Student: A glutamate in a loop of UPF0246 protein FN1762, from Fusobacterium nucleatum subsp. nucleatum, stands out: the starting minibinder meets both its side chain and its backbone.

The target is: MKIIFSPSKEMREENIFENKKIEFTESKFKDKTNILIKILSKKSINEIENIMKLKGELLNNTYKDIQNYDKLKYIPAISMYYGVSFKELELEDYSEKSLKYLKNNLLILSTLYGASLAFDLLKKYRLDMTMSITDKGLYNFWKKDVNDYISNILNKDEILLNLASSEFSKLIDNKKISMINIDFKEEEDGTYKSISIYSKKARGKFLNYLVKNQVSNLEEIIKIELDGYNINKDLSDEKNFIFTRKNS

The starting binder is: SEAEALRRATNLVQLLVYFKFEENGGHVSEAEIERIVARSMRRTGLDPRFADEMRGKARRSVRRLQ

The predicted pose of the binder on its target:
């Protein structure tokens, strides 16, 4: 079973695995990442401000990181990303089996890196899929390489679980790669809605559960009960596992 | 493709087996397995020659839930 996950905008430079017996790996698409960095490095600070909609200290730090990319610290992807979803992972408490599960089963999608394994060494960045920095857009820039990579690492009959947001899961060519979407909705008065912050937290908690229990089959996934969420019979189908809870 | 239809039918069988298992309080009859398999194959367009394989998958799912 393979899992795709979103990156986060919030990132840290701490490698919490520095003293662990873990093999770190290189990023998968270094030449394409370098093309994007070269494009960004040629932009003025005013151009970066307009493209990324940044101001103040965040703009200055983002511009500095672009100009100094070669000198940035390498951090394993799973330690570098530090947004809401990633904060739900009990990374310091994972067993050797759980760390192996992360290494072998998790893919983190990335605007700058395309796709990364959990222990691929990355550098912090700020880049969204909708930013206009390539002629045909970043979805077109990444689509072939990311889909070829995922197709090559999936074994025959292996399940691909989608825990990524739609911004990143749009990279996946549904005609070539069969995946199961895991979604979270809040129920209120017989209606269902997705709330971004709750969905991000639930995705993190769900991934944490999969990692801690080395979940490997669909029966285990279907019966997960987590943070009040249960799979919803009426909303779910063979491609979409919709977990719902009462909004309180 | 036929491989995609087989995968989708397998996912649907496992999903419908779970819901029936929960509804029944921890069991699924052979008659219910037959209906789940038939429904799943019809929904996904899977060739009827796979019916025995789908029944095998449905029975395996029931055992794993127990």

What surrounds that glutamate?

Tutor: That is target E238. Binder helix 1 runs past it and across the target's nonpolar I180, L218, I222, I231 and F241. Helix 2 reaches target D237 and E238, while helix 3 meets E219. The binder has 66 residues, so higher numbers always belong to the target. All structures and binding changes here are computed predictions, with none measured experimentally.

Student: What does R64W do in binder helix 3?

Tutor: It is predicted to be neutral. Arginine forms a salt bridge with target E219, whereas tryptophan lies against E219, E220 and K223. The broader contact may offset the lost charge pair. The starting design remains the current lead.

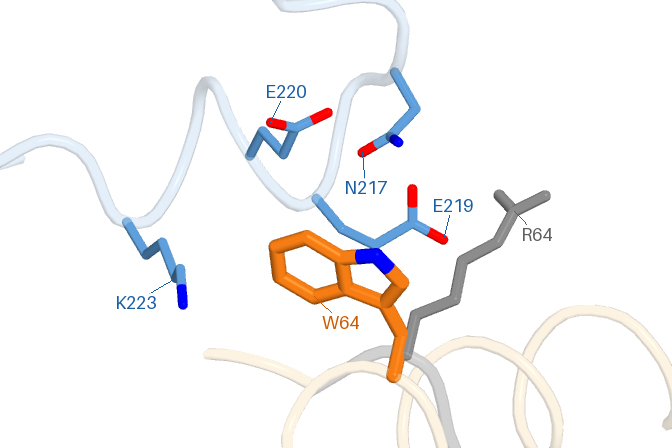
R64W near target E219, E220 and K223, with the old side chain gray, the new one orange and target residues blue. The close-ups each come from a single predicted structure, whose polar contacts are dashed; the description keeps to bonds found in a majority of the models.

Student: And V13L, in helix 1?

Tutor: Predicted binding is unchanged. Neither side chain makes lasting contact with the target, which probably explains the indifference despite small changes at neighboring positions. Valine stays.

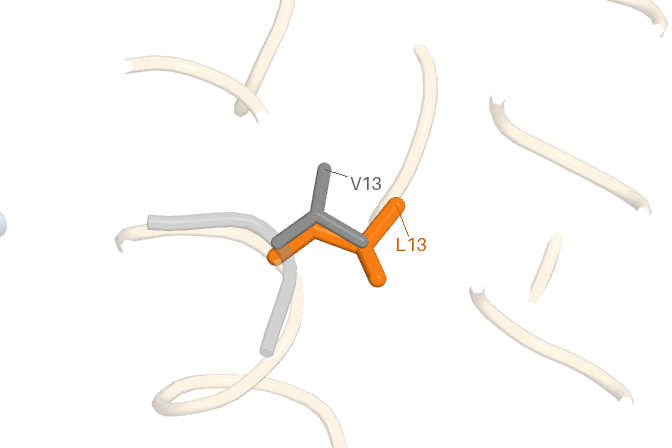
V13L, with no target residue close enough to be drawn.

Student: How does R8K fare?

Tutor: It is predicted to be severely damaging. Binder R8 rests against target E238 and K239 and forms a salt bridge with E238. With lysine, the model cannot place the binder reliably. The positive charge is preserved, so charge alone cannot explain this, and the cause remains unclear.

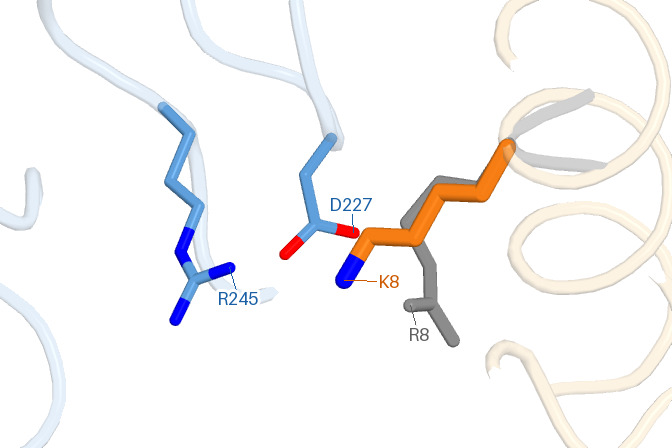
R8K, with the old binder laid onto the new pose, near target D227 and R245.

Student: What about R43Y, in helix 2?

Tutor: The substitution is predicted to be tolerated, though it is not kept. Salt bridges to target D237 and E238 give way to a tyrosine that only grazes E238, suggesting those charge pairs are dispensable.

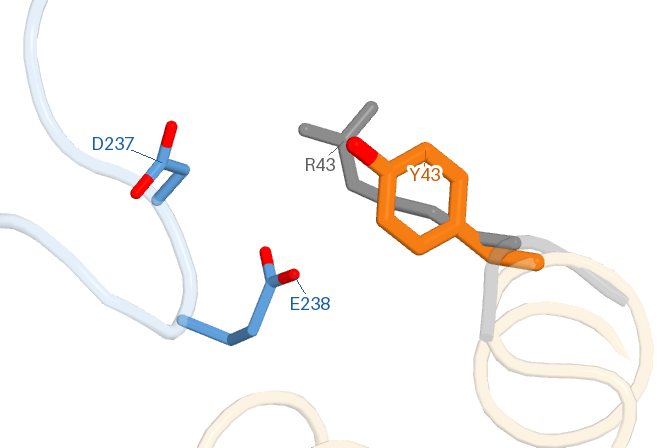
R43Y beside target D237 and E238.

Student: And R43N at the same position?

Tutor: Predicted binding is reduced. Asparagine has no stable contact with the target, and binder L12 and L15 lose touch with E238 and S236, respectively. Since tyrosine also lacks the charge, the difference may lie in having enough bulk to reach the loop.

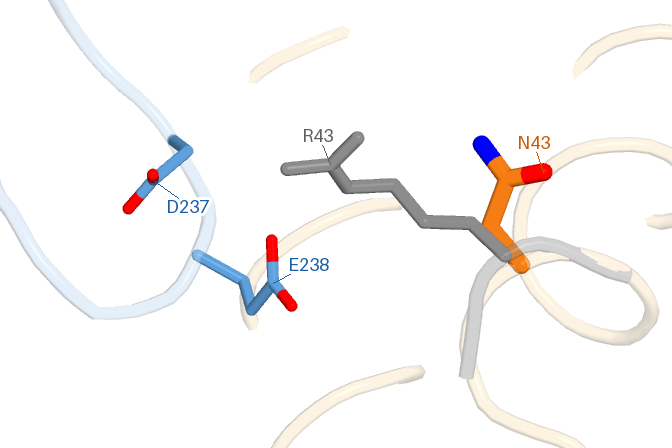
R43N beside target D237 and E238.

Student: What happens with L12R, in helix 1?

Tutor: The design is far less likely to bind, by the model. Leucine sits against target E238, while arginine leaves no trustworthy arrangement to inspect. Perhaps a long cation fits poorly where binder R8 and R43 already approach that glutamate. A nearby acid does not guarantee a useful salt bridge.

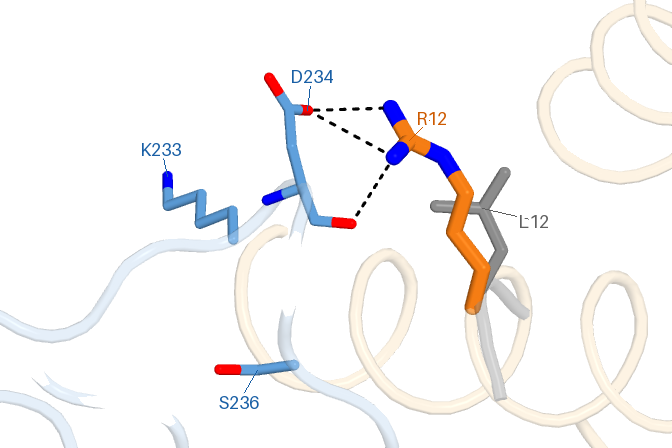
L12R, with the old binder laid onto the new pose, near target K233, D234 and S236.

Student: Farther along that helix, what does Y18L do?

Tutor: It is predicted to be strongly deleterious. Tyrosine spans target I222, K223 and I231, but leucine touches E219 and I222. The binder shifts: its F19 gains contacts, while R8 loses its packing against E238 and K239. Leucine seems unable to cover the surface that a long, flat ring covers.

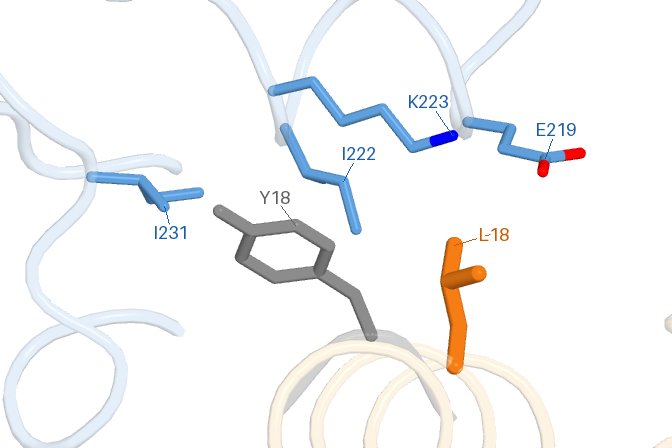
Y18L among target E219, I222, K223 and I231.

Student: How about L12H?

Tutor: This one is predicted to be neutral, and leucine stays. Histidine leans on target E238 just as leucine does. The position apparently accepts a compact, largely uncharged polar ring more readily than arginine.

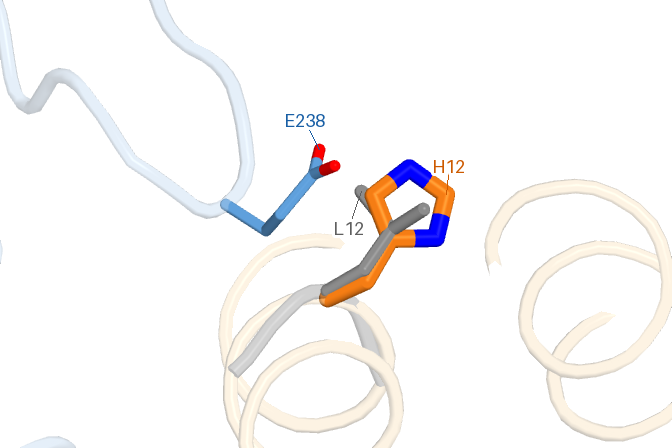
L12H next to target E238.

Student: What comes of Y18I?

Tutor: Predicted binding is sharply reduced. The ring that covers target I222, K223 and I231 is gone, and the binder's placement becomes uncertain. Together with leucine, this suggests that hydrophobicity alone is insufficient here.

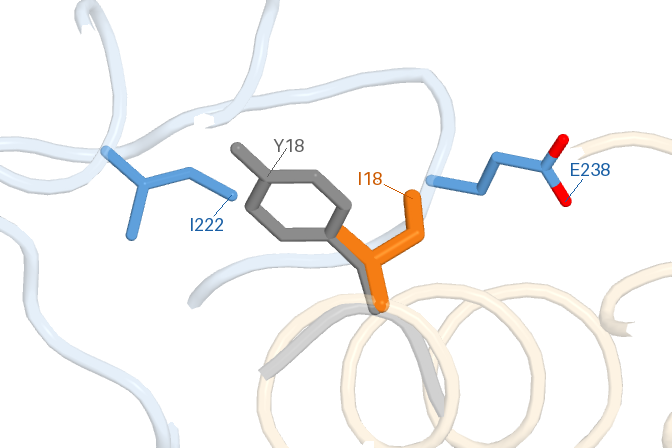
Y18I, with the old binder laid onto the new pose, near target I222 and E238.

Student: What does Q14E do, in the middle of helix 1?

Tutor: The design is predicted to bind more weakly. Glutamine touches target L218 and hydrogen-bonds to E219. Glutamate bonds to the E219 backbone instead, and although binder L65 gains contact with E219, S61 loses its hydrogen bond and R64 its salt bridge there. Repulsion between the two acids is a plausible cause.

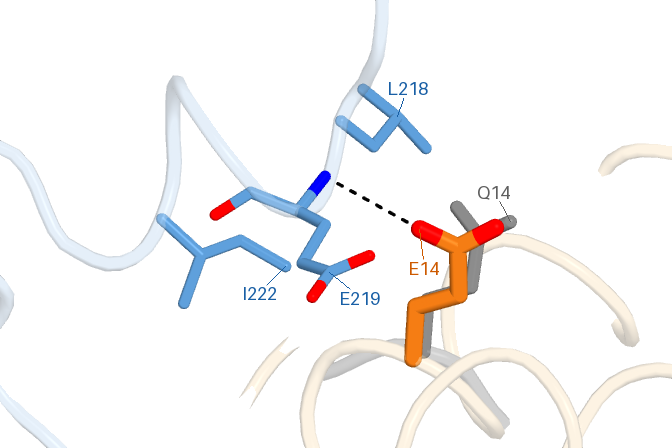
Q14E near target L218, E219 and I222.

Student: And S61T, in helix 3?

Tutor: It is predicted to be deleterious. Threonine keeps serine's hydrogen bond and packing with target E219, so the local contacts offer no explanation. Farther away, binder R8 and N11 lose contacts with E238, hinting that the added methyl group alters how the binder sits.

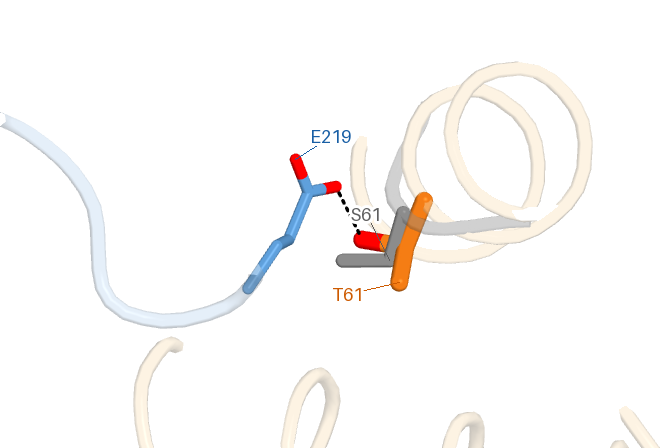
S61T beside target E219.

Student: Back in helix 1, what about N11L?

Tutor: Predicted binding is unchanged, so the starting design is still the current lead. Leucine retains asparagine's contacts with target I180 and L218 but loses E238, including a hydrogen bond to its backbone. A better match to the nonpolar pair may balance that loss.

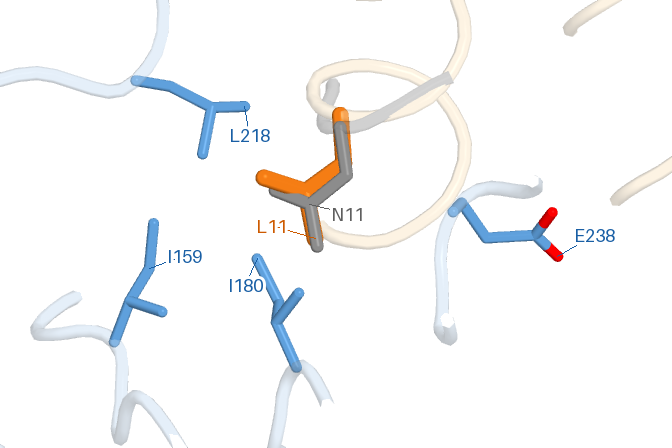
N11L among target I159, I180, L218 and E238.

Student: And N11Y?

Tutor: It is predicted to be highly beneficial, and this design becomes the current lead. Tyrosine gives up the backbone hydrogen bond but still touches target I180, L218 and E238, and also reaches I159. Meanwhile binder R8 trades its salt bridge for hydrogen bonds to S178 and the backbones of M179 and E238, and its charge moves away from K239. Both the fuller nonpolar coverage and this rearrangement could contribute.

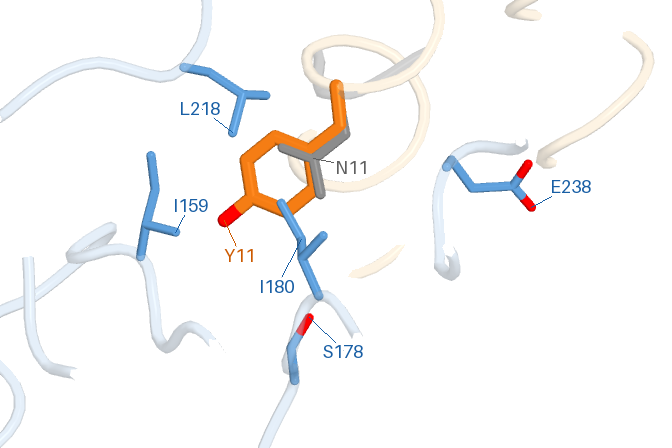
N11Y among target I159, S178, I180, L218 and E238.

Student: With Y11 in place, what does Q14Y do?

Tutor: Predicted binding is slightly improved, and the substitution is carried forward. Tyrosine lies against target L218 and E219 without glutamine's hydrogen bond, and binder L65 picks up K223. Packing may matter more than hydrogen bonding at position 14.

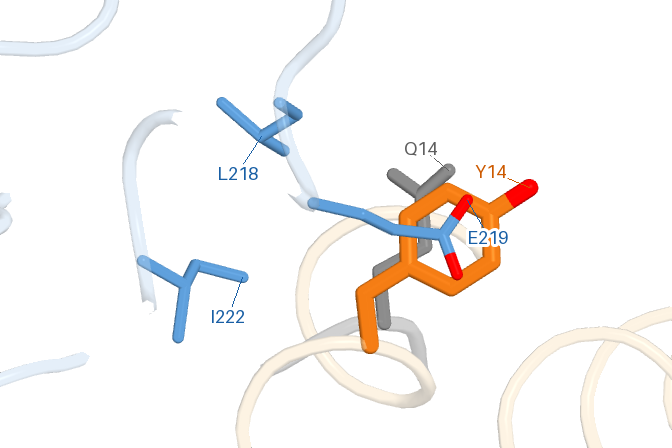
Q14Y near target L218, E219 and I222.

Student: What if Y11N now restores the asparagine?

Tutor: The reversal is predicted to be neutral. Asparagine loses target I159 and I180 but regains its bond to the E238 backbone, and binder R8 returns to its salt bridge. These contacts do not explain why the earlier large gain is not undone. The value of Y11 may depend on position 14, so it deserves some doubt. The current lead keeps both tyrosines.

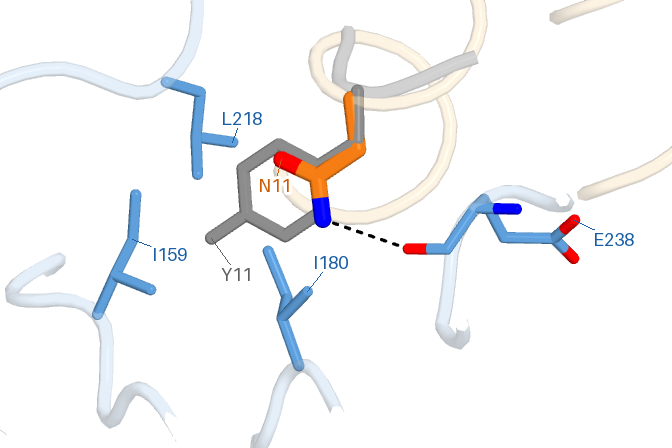
Y11N among target I159, I180, L218 and E238.

Student: How does Y14I compare?

Tutor: This design is predicted to bind more tightly and becomes the current lead. Isoleucine touches the same target residues, L218 and E219, while contacts form between binder L12 and E238, L15 and S236, and S61 and E219. A compact nonpolar side chain may let the neighboring residues settle closer.

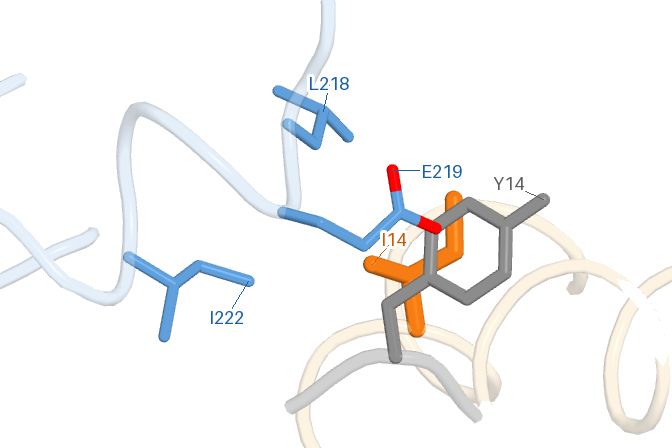
Y14I near target L218, E219 and I222.

Student: On that background, what does R8L do?

Tutor: It is predicted to be tolerated, though arginine stays. Leucine cannot make arginine's hydrogen bonds to the backbones of target M179 and E238, but it still rests against E238 and K239. In this design, that packing appears sufficient without a positive charge.

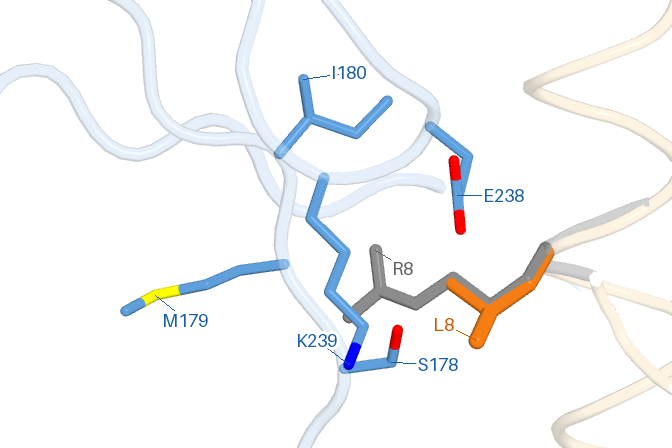
R8L near target M179, E238 and K239.

Student: And Y18F?

Tutor: Predicted binding is about the same, and tyrosine is retained. Phenylalanine keeps target I222 and K223 while losing I231. Set beside the earlier leucine and isoleucine designs, this suggests that the aromatic ring matters much more than its hydroxyl.

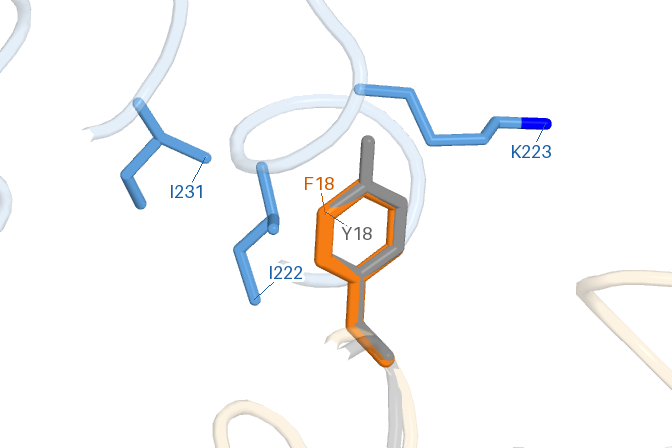
Y18F against target I222, K223 and I231.

Student: What about R8V?

Tutor: It is predicted to be slightly deleterious and is not kept. Valine touches only target E238, losing K239 and the backbone hydrogen bonds. Binder Y11 also loses E238, and R43 its salt bridge with D237. Valine may be too short to cover the loop as leucine does.

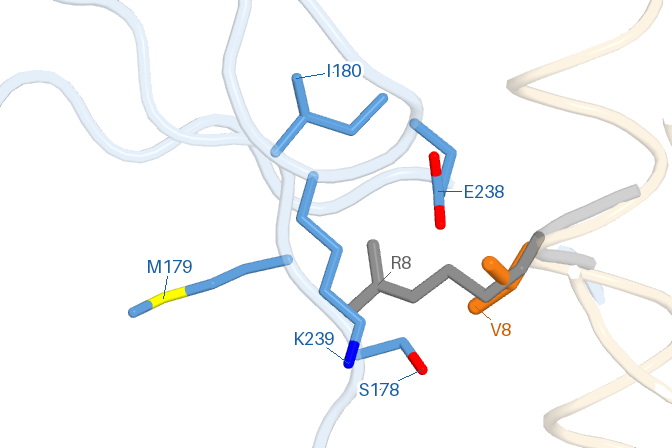
R8V near target M179, E238 and K239.

Student: Which design comes out best overall?

Tutor: The one carrying N11Y/Q14I, which is far more likely to bind than the start, by the model, and has a confidently predicted interface.

Its sequence is: SEAEALRRATYLVILLVYFKFEENGGHVSEAEIERIVARSMRRTGLDPRFADEMRGKARRSVRRLQ

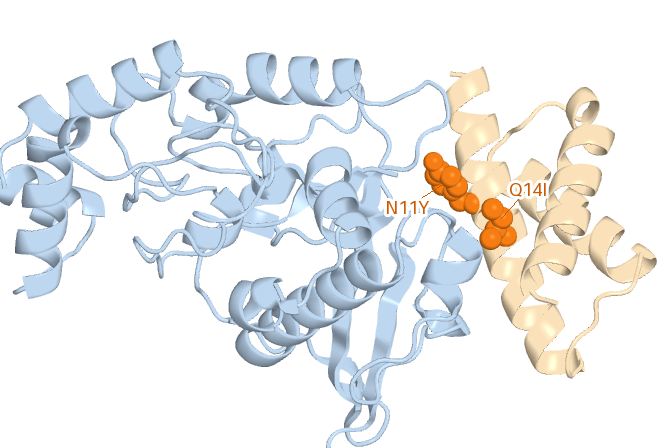
The final complex, with the target pale blue, the binder pale orange and the N11Y/Q14I side chains as orange spheres.

Student: So what does this target want from a binder?

Tutor: The predictions favor a largely nonpolar face on helix 1. They favor an aromatic ring at binder position 18, over target I222 and K223, and a compact hydrophobe such as isoleucine at 14, against L218 and E219. Tyrosine at 11 reaches across I159, I180 and L218, though its advantage appears to depend on context. Binder L15 and F19 complete this face and E23 pairs with target K233, but no substitution tests them.

Around target E238, the predictions accept arginine or leucine at binder position 8, leucine or histidine at 12, and a large residue such as arginine or tyrosine at 43. Reach and shape seem to count for more than individual salt bridges. They disfavor leucine or isoleucine at 18, an acid at 14 beside target E219, arginine at 12, asparagine at 43, threonine in place of S61, and lysine or, more mildly, valine at 8.